Scientist: Which surface of the target, a TOBE domain protein from Chlorobiaceae, does this antibody Fv cover?

The target sequence is: MNRLSAVISSIDQYESLFMLELDASGITLEMLLFDLQPFFRTGSSVQVLFKETEVALAKGLAEETSFSNIFPAIITAIKKGRILAEISLQSKAGSMGSIITMKAAMRLGLQIHDEVTVLVKASQLSLEALP

The starting heavy and light chains are: VH: QVQLVQSGAEVKKPGSSVKVSCKASGYTSDILSFEWVRQAPGQGLEWMGIIRIITRTTDYNQRFKGRVTITADESTSTAYMELSSLRSEDTAVYYCARGGFGGYREPALWGQGTLVTVSS VL: DIVMTQTPLSLSVTPGQPASISCRSSQSVQVSPRHNRLHWYLQKPGQSPQLLIYEASNRASGVPDRFSGSGSGTDFTLKISRVEAEDVGVYYCMQSLEYPKTFGQGTKLEIK

Here is the predicted structure of the unmutated complex.
Amino acid sequence: MNRLSAVISSIDQYESLFMLELDASGITLEMLLFDLQPFFRTGSSVQVLFKETEVALAKGLAEETSFSNIFPAIITAIKKGRILAEISLQSKAGSMGSIITMKAAMRLGLQIHDEVTVLVKASQLSLEALP
Amino acid sequence: QVQLVQSGAEVKKPGSSVKVSCKASGYTSDILSFEWVRQAPGQGLEWMGIIRIITRTTDYNQRFKGRVTITADESTSTAYMELSSLRSEDTAVYYCARGGFGGYREPALWGQGTLVTVSS
Amino acid sequence: DIVMTQTPLSLSVTPGQPASISCRSSQSVQVSPRHNRLHWYLQKPGQSPQLLIYEASNRASGVPDRFSGSGSGTDFTLKISRVEAEDVGVYYCMQSLEYPKTFGQGTKLEIK
């Protein structure tokens, strides 16, 4: 489970649907929720949670995609399995992991120190209050 | 429309040190690393090292045996390369370059170069 | 260190004619079937180097399609289909598989 510290910068609501923007050390994150606890407000310090399997990677500029969360990162480690590759990443927003297939990792030609684009859908992020 | 602007030419004596600056200006949100490459007069290109801003880690060409130190100031978007114990063979143009976003643009954006002359 | 060897070191070409530059690495720079950590740069007289081709065969933004790259593993080629006056300068191959990154010796292209 990936965790990034962030501050809620805006909340847009329509019926039970919430679109949040968050600031994570200068990276703007977008989050789509179907329920928002009332104590979460603009200015709240939160943890943004998302699964390593939900983190897509691209090489180069990811100019035309439907991903709402697009930001650069550096590969710090690669753990290669037979079917899966575990990619450790560092971004301005913090450390995170991505789990992709070995076939995808080979197709992208990934190496430690590579600069990649992280792609995560707004619906794949969730909130946790800071302790 | 990012630009890398380097500090001006310098004349140095053997045994001294030089610190060349490289300022990124314009739209800079995607700069993750700075690299340094030098070129002696009439010679080819020689990679010196890299600093990765996010991790604050460096890698150096071992040929310099610890004489090179690369640093960065994130608040000013400026990288620095310091070369110590200067010798006449260190006379060169020193380039900074963006070890840019994504592997397909290695290094694609270069500073104008800084001539460092080492003479007694 | 990975040694990059270019041939020829100097090339004189009549405008409109093709040119070809070879680069050989002392060990494979291939990461995966479609990815070679081999790049080509042009340094025009009095200028900083500029990226032409990345990962063996991909043209950088703004580079004319008369420039093409090919090869894999240890042997790579840069081709210019029709040389123009603005193509004058020194061409370098560079590997980024291992640190230190290393360049070939350069190939000086001149117009006859």
């Amino acid at each position: 489970m990936n965790r990034l510290s962030a501050v809620i910068s805006s909340i847009d609501q329509y019926e039970s649907l919430f679109m949040l923007e968050l600031d994570a050390s200068g990276i703007t994150l977008e989050m789509l929720l179907f329920d928002l606890q009332p104590f979460f407000r603009t200015g709240s310090s939160v943890q943004v949670l998302f699964k390593e399997t939900e983190v897509a990677l691209a090489k180069g500029l990811a100019e035309e995609t439907s991903f709402s969360n697009i930001f650069p990162a550096i590969i710090t480690a690669i753990k290669k399995g037979r079917i899966l590759a575990e990619i450790s990443l560092q971004s301005k927003a913090g450390s995170m992991g991505s789990i992709i297939t070995m076939k995808a990792a080979m197709r992208l030609g990934l190496q430690i120190h590579d600069e990649v684009t992280v792609l995560v859908k707004a619906s794949q992020l969730s909130l946790e209050a800071l302790p | 429309q990012v630009q890398l602007v380097q500090s001006g030419a310098e004349v140095k004596k053997p045994g001294s040190s030089v610190k060349v600056s490289c300022k990124a200006s314009g739209y800079t949100s995607d700069i993750l690393s700075f690299e340094w490459v030098r070129q002696a007069p009439g010679q080819g290109l020689e990679w010196m090292g890299i600093i990765r801003i996010i991790t604050r880690t460096t890698d150096y060409n071992q040929r310099f045996k610890g004489r090179v130190t690369i640093t960065a100031d994130e608040s000013t978007s400026t990288a620095y390369m310091e070369l110590s114990s200067l010798r006449s063979e260190d006379t060169a143009v020193y380039y900074c370059a963006r070890g840019g976003f994504g592997g397909y643009r290695e290094p694609a954006l270069w500073g104008q170069g800084t001539l460092v002359t080492v003479s007694s | 260190d990975i040694v990059m060897t270019q041939t020829p070191l100097s090339l004189s070409v009549t405008p409109g004619q093709p040119a070809s530059i070879s680069c050989r690495s002392s060990q494979s720079v291939q990461v995966s079937p479609r990815h070679n950590r081999l790049h080509w740069y042009l340094q025009k007289p009095g200028q900083s180097p500029q990226l032409l081709i990345y990962e063996a065969s991909n043209r950088a933004s703004g580079v004319p399609d008369r420039f093409s790259g090919s090869g894999s593993g240890t042997d790579f080629t840069l081709k210019i289909s029709r040389v123009e006056a603005e193509d004058v300068g020194v061409y370098y191959c560079m590997q980024s598989l291992e640190y230190p990154k290393t360049f070939g010796q350069g190939t000086k292209l001149e117009i006859k």

Colleague: The heavy chain lies mainly across strands that mix hydrophobic and charged side chains, while the light chain covers a helix end and nearby loops. Every structure and effect here is computed, by comparing predicted interfaces, and none is measured. Numbering is sequential along each chain.

Scientist: True or false: heavy S33N would boost affinity for the target.

Colleague: False; predicted affinity goes down. Heavy Ser33, in CDR-H1, hydrogen bonds to target Glu115, while asparagine finds no lasting contact. Its longer amide probably cannot reproduce the small hydroxyl's geometry. Serine stays.

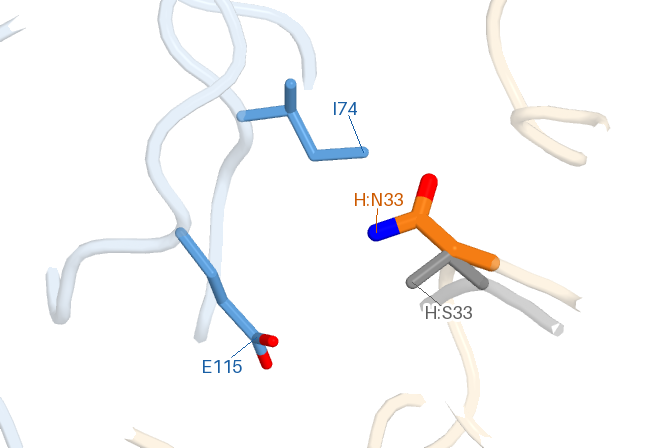
Heavy S33N is shown with target Ile74 and Glu115, the old side chain in gray, the new in orange and the target's residues in blue. Dashes in these pictures mark polar contacts in a single prediction; some don't hold up in repeat predictions, and the text doesn't count them.

Scientist: Say what heavy S33R does to the interaction.

Colleague: It is predicted to loosen it greatly. Arginine might seem a natural partner for target Glu115, but this candidate cannot be placed reliably on the target. Taken with asparagine, that suggests the position has little room, whatever the charge. The start remains the incumbent.

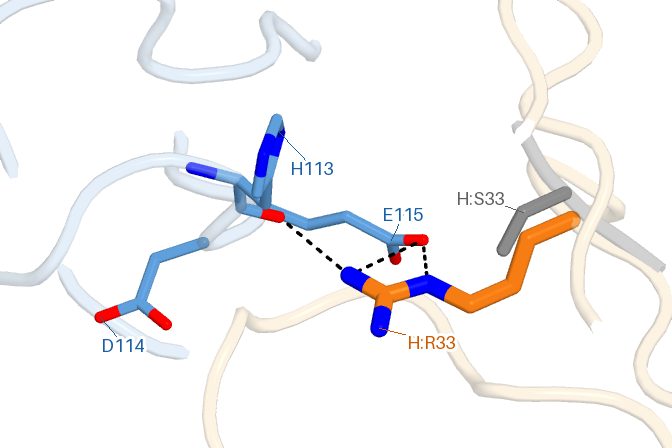
Heavy S33R is shown with target His113, Asp114 and Glu115.

Scientist: What's the effect of heavy I54V on binding?

Colleague: Positive, as modelled. Heavy Ile54, in CDR-H2, rests against target Gln90, Ser91 and Lys92. Valine keeps those neighbours and adds target Ile74, so the shorter branched side chain may settle more snugly against the strands. This candidate becomes the incumbent.

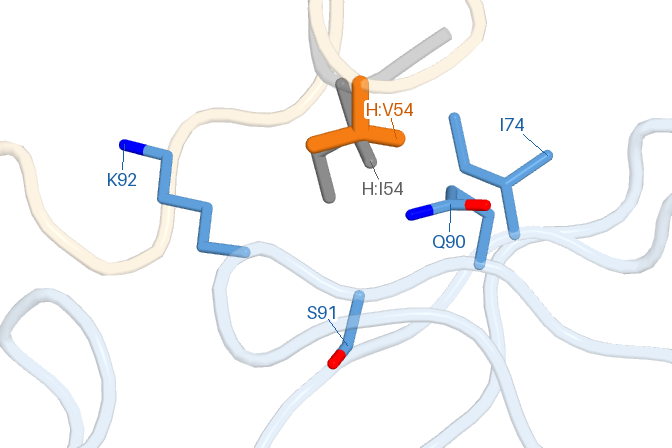
Heavy I54V is shown with target Ile74, Gln90, Ser91 and Lys92.

Scientist: State whether heavy I31V is favourable or unfavourable for binding.

Colleague: Unfavourable, by prediction. Either residue at this CDR-H1 position hydrogen bonds to target Lys92 through its backbone, so the local contact doesn't explain it. Elsewhere, light Glu55 gains a salt bridge to target Lys59, but heavy Tyr104 leaves that lysine and light Arg34 leaves target Arg107. The incumbent stands.

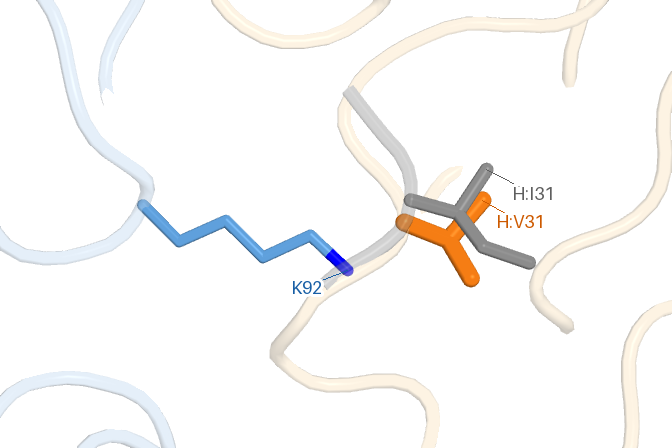
Heavy I31V is shown with target Lys92.

Scientist: Should I expect heavy R105K to leave binding intact, or change it?

Colleague: Expect it to stay about intact. Heavy Arg105, in CDR-H3, forms a salt bridge with target Asp114, whereas lysine has no consistent partner. Some packing against target Lys59, Gly109 and Gln111 also goes. The contacts don't explain why this costs so little, though keeping the positive charge may help. The incumbent retains arginine.

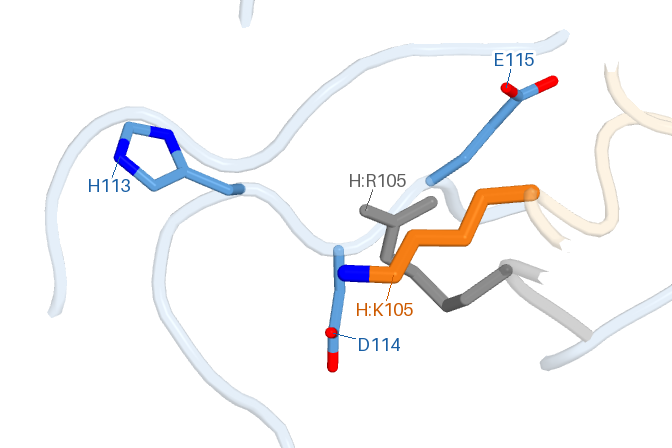
Heavy R105K is shown with target His113, Asp114 and Glu115.

Scientist: True or false: heavy R52W with light S32N would boost affinity.

Colleague: True, predicted affinity goes up. In CDR-H2, heavy Trp52 meets target Ile74 and His113 as arginine does, but offers them a broad aromatic face. In CDR-L1, light Ser32 only grazes target Met106 and Gly109 in the incumbent, while asparagine hydrogen bonds to the Met106 backbone. Heavy Asp30 also gains contact with target Pro72. Either mutation could be responsible, and both carry forward.

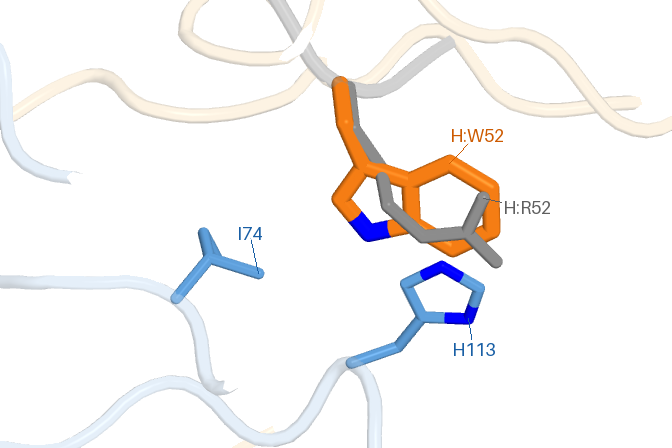
Heavy R52W is shown with target Ile74 and His113.

Scientist: Say what light R34Q with light Y99R does to the interaction.

Colleague: The pair loosens the modelled interaction. Light Arg34, in CDR-L1, lies against target Arg107, and the shorter glutamine doesn't hold that contact. Light position 99, in CDR-L3, just brushes target His113 either way. Heavy Phe101 also loses target Leu61, and heavy Arg105 loses its salt bridge to target Asp114. The cost can't be assigned to one mutation, and neither is kept.

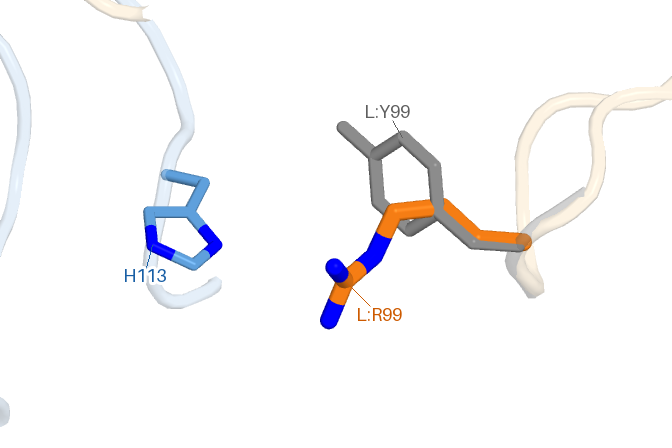
Light Y99R is shown with target His113.

Scientist: What's the effect of heavy I31W on binding?

Colleague: Neutral, in the prediction. Tryptophan gives up the backbone hydrogen bond from heavy Ile31 to target Lys92, and heavy Thr28 loses its own bond to that lysine. Meanwhile, light His35 gains packing with target Arg107 and a hydrogen bond to the target Gly109 backbone, which may compensate. The incumbent is unchanged.

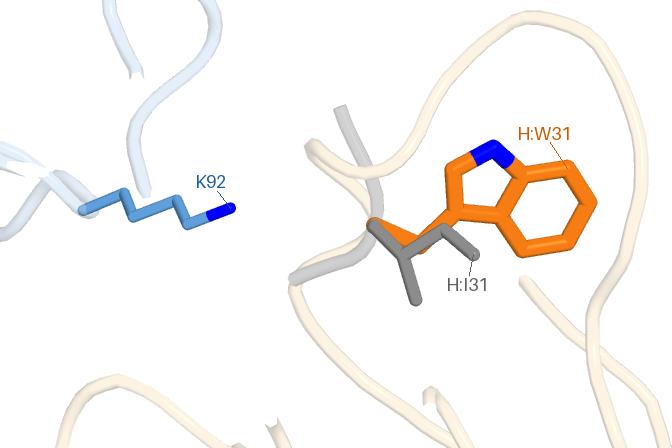
Heavy I31W is shown with target Lys92.

Scientist: Is heavy G102V favourable or unfavourable for binding?

Colleague: Neither; the computed effect looks neutral. Heavy Gly102, in CDR-H3, only skims target Leu61, and valine makes no persistent contact. The added hydrophobic bulk apparently finds nothing to cover, and glycine stays.

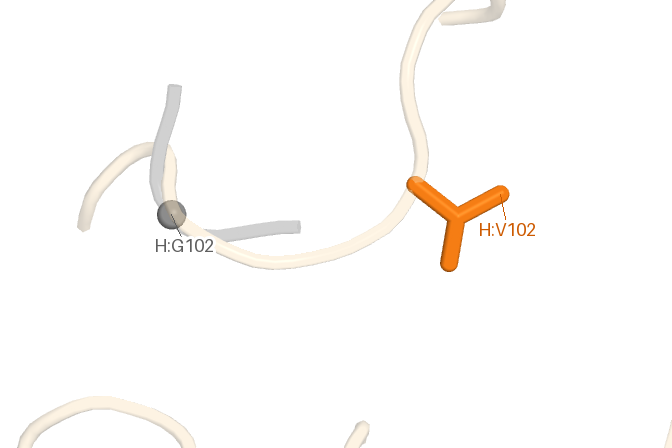
Heavy G102V is shown with the old binder laid onto the new pose and no target residue close enough to draw.

Scientist: Should I expect heavy L32F with heavy G100Y to leave binding intact, or change it?

Colleague: Expect a change, much for the worse. Heavy Leu32, in CDR-H1, nestles among target Pro72, Ala73, Ile74, Lys92 and Glu115, and phenylalanine keeps all but Lys92. In CDR-H3, heavy Tyr100 scarcely reaches target Glu115, where glycine has no regular contact. Heavy Thr28 and Ile31 lose their backbone bonds to target Lys92, and heavy Asp30 leaves target Pro72. Extra bulk at either site may displace CDR-H1. Both mutations are dropped.

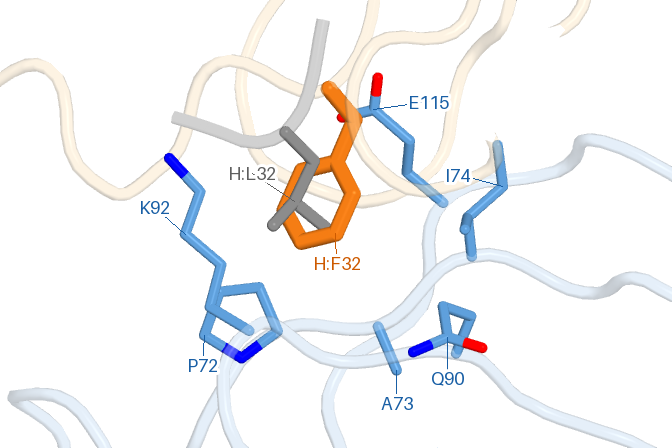
Heavy L32F is shown with target Pro72, Ala73, Ile74, Gln90, Lys92 and Glu115.

Scientist: True or false: heavy I31L with heavy G102E would boost affinity.

Colleague: False; computed affinity goes down. Leucine trades the backbone bond to target Lys92 for a glancing contact. Glutamate, like glycine, hardly meets target Leu61, and heavy Phe101 loses its hold on that residue. A charge may be unwelcome beside this hydrophobic spot, but neither mutation is tested alone. The incumbent stands.

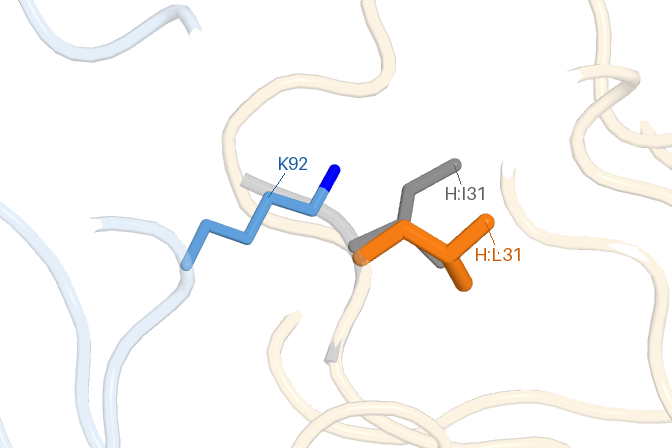
Heavy I31L is shown with target Lys92.

Scientist: Say what heavy T55L does to the interaction.

Colleague: It tightens the predicted interaction. Heavy Thr55, in CDR-H2, contacts target Gln90, while leucine also spans target Ile74 and Thr76. A longer nonpolar side chain plausibly buries more of the strand surface. Elsewhere, heavy Arg98 gains a salt bridge to target Glu115, heavy Gly102 bonds backbone to backbone with target Gly60, and light His35 settles against target Arg107. This is the new incumbent.

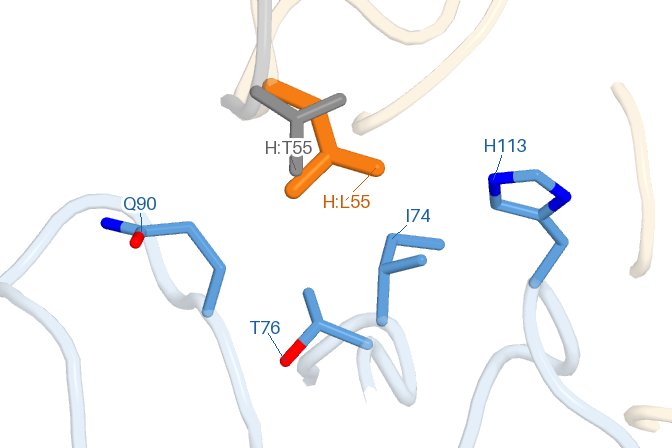
Heavy T55L is shown with target Ile74, Thr76, Gln90 and His113.

Scientist: What's the effect of light Y99I on binding?

Colleague: Negative, as predicted. Light Tyr99 has only a marginal contact with target His113, which isoleucine lacks. Heavy Arg105 also loses its packing against target Gln111, and light Leu97 its backbone bond to the same residue. The ring may therefore matter by supporting its neighbours. Tyrosine stays.

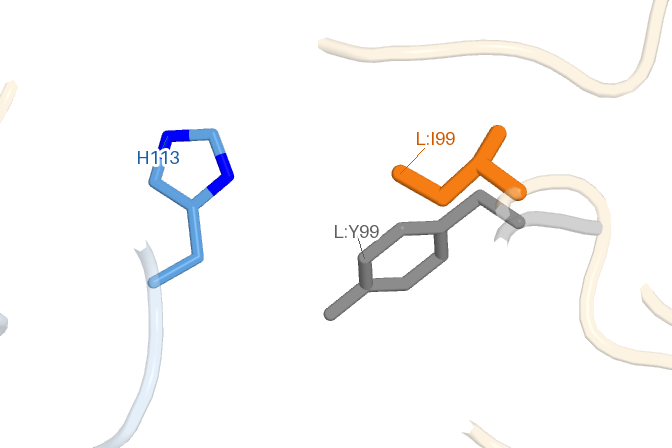
Light Y99I is shown with target His113.

Scientist: State whether heavy W52R with light R34E is favourable or unfavourable.

Colleague: Unfavourable for modelled binding. The restored heavy Arg52 still meets target Ile74 and His113, and even adds a hydrogen bond to the histidine. Light Glu34 removes a like-charge pairing with target Arg107, yet hardly reaches it, whereas arginine lies against it. Close packing may outweigh these apparent polar gains, though the two effects can't be separated. Neither mutation is kept.

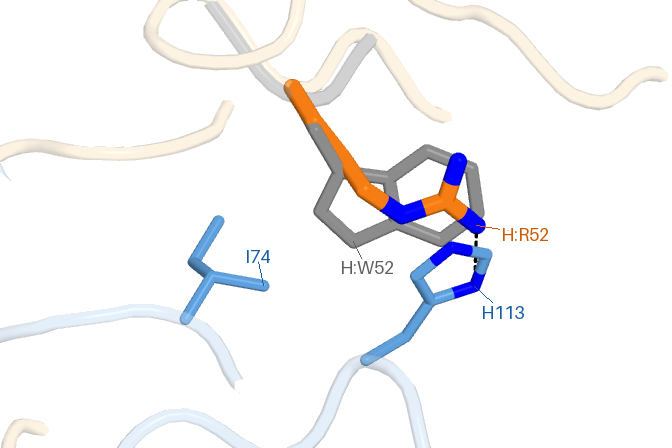
Heavy W52R is shown with target Ile74 and His113.

Scientist: Which candidate is best overall?

Colleague: The one carrying heavy R52W, I54V and T55L with light S32N. Its predicted binding is far better than the start's, and its interface is modelled with confidence.

Its sequences are: VH: QVQLVQSGAEVKKPGSSVKVSCKASGYTSDILSFEWVRQAPGQGLEWMGIIWIVLRTTDYNQRFKGRVTITADESTSTAYMELSSLRSEDTAVYYCARGGFGGYREPALWGQGTLVTVSS VL: DIVMTQTPLSLSVTPGQPASISCRSSQSVQVNPRHNRLHWYLQKPGQSPQLLIYEASNRASGVPDRFSGSGSGTDFTLKISRVEAEDVGVYYCMQSLEYPKTFGQGTKLEIK

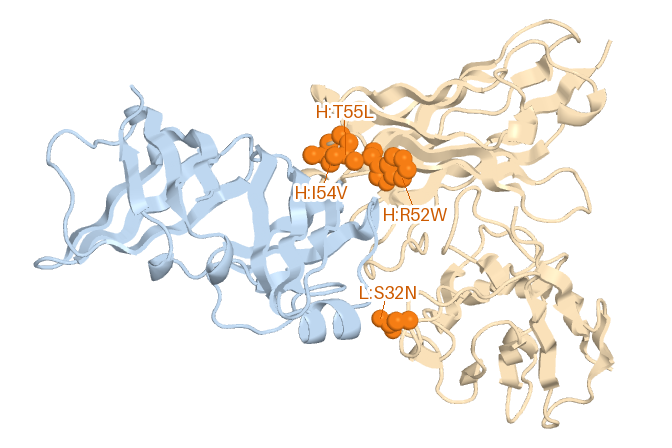
The whole final complex is shown with the target in pale blue, the binder in pale orange and side chains that differ from the start as orange spheres.

Scientist: So what does this target want from a binder?

Colleague: The predictions favour hydrophobic cover around target Ile74: leucine at heavy 32, compact valine at heavy 54 and longer leucine at heavy 55. Tryptophan at heavy 52 is favoured together with light Asn32, which bonds to the backbone of the target's helix.

Around that patch, they favour a polar rim. Heavy Arg98 pairs with target Glu115, heavy Arg105 and light Arg37 pair with target Asp114, and light His35 bonds to the target Arg107 backbone. Lysine is tolerated at heavy 105, as are tryptophan at heavy 31 and valine at heavy 102, without gain.

They also favour keeping a small serine at heavy 33 and an aromatic tyrosine at light 99. They argue against valine at heavy 31 and against enlarging heavy 32 and 100 together. Replacing light Arg34, or combining heavy Leu31 with Glu102, also looks risky, though that evidence comes only from paired mutations.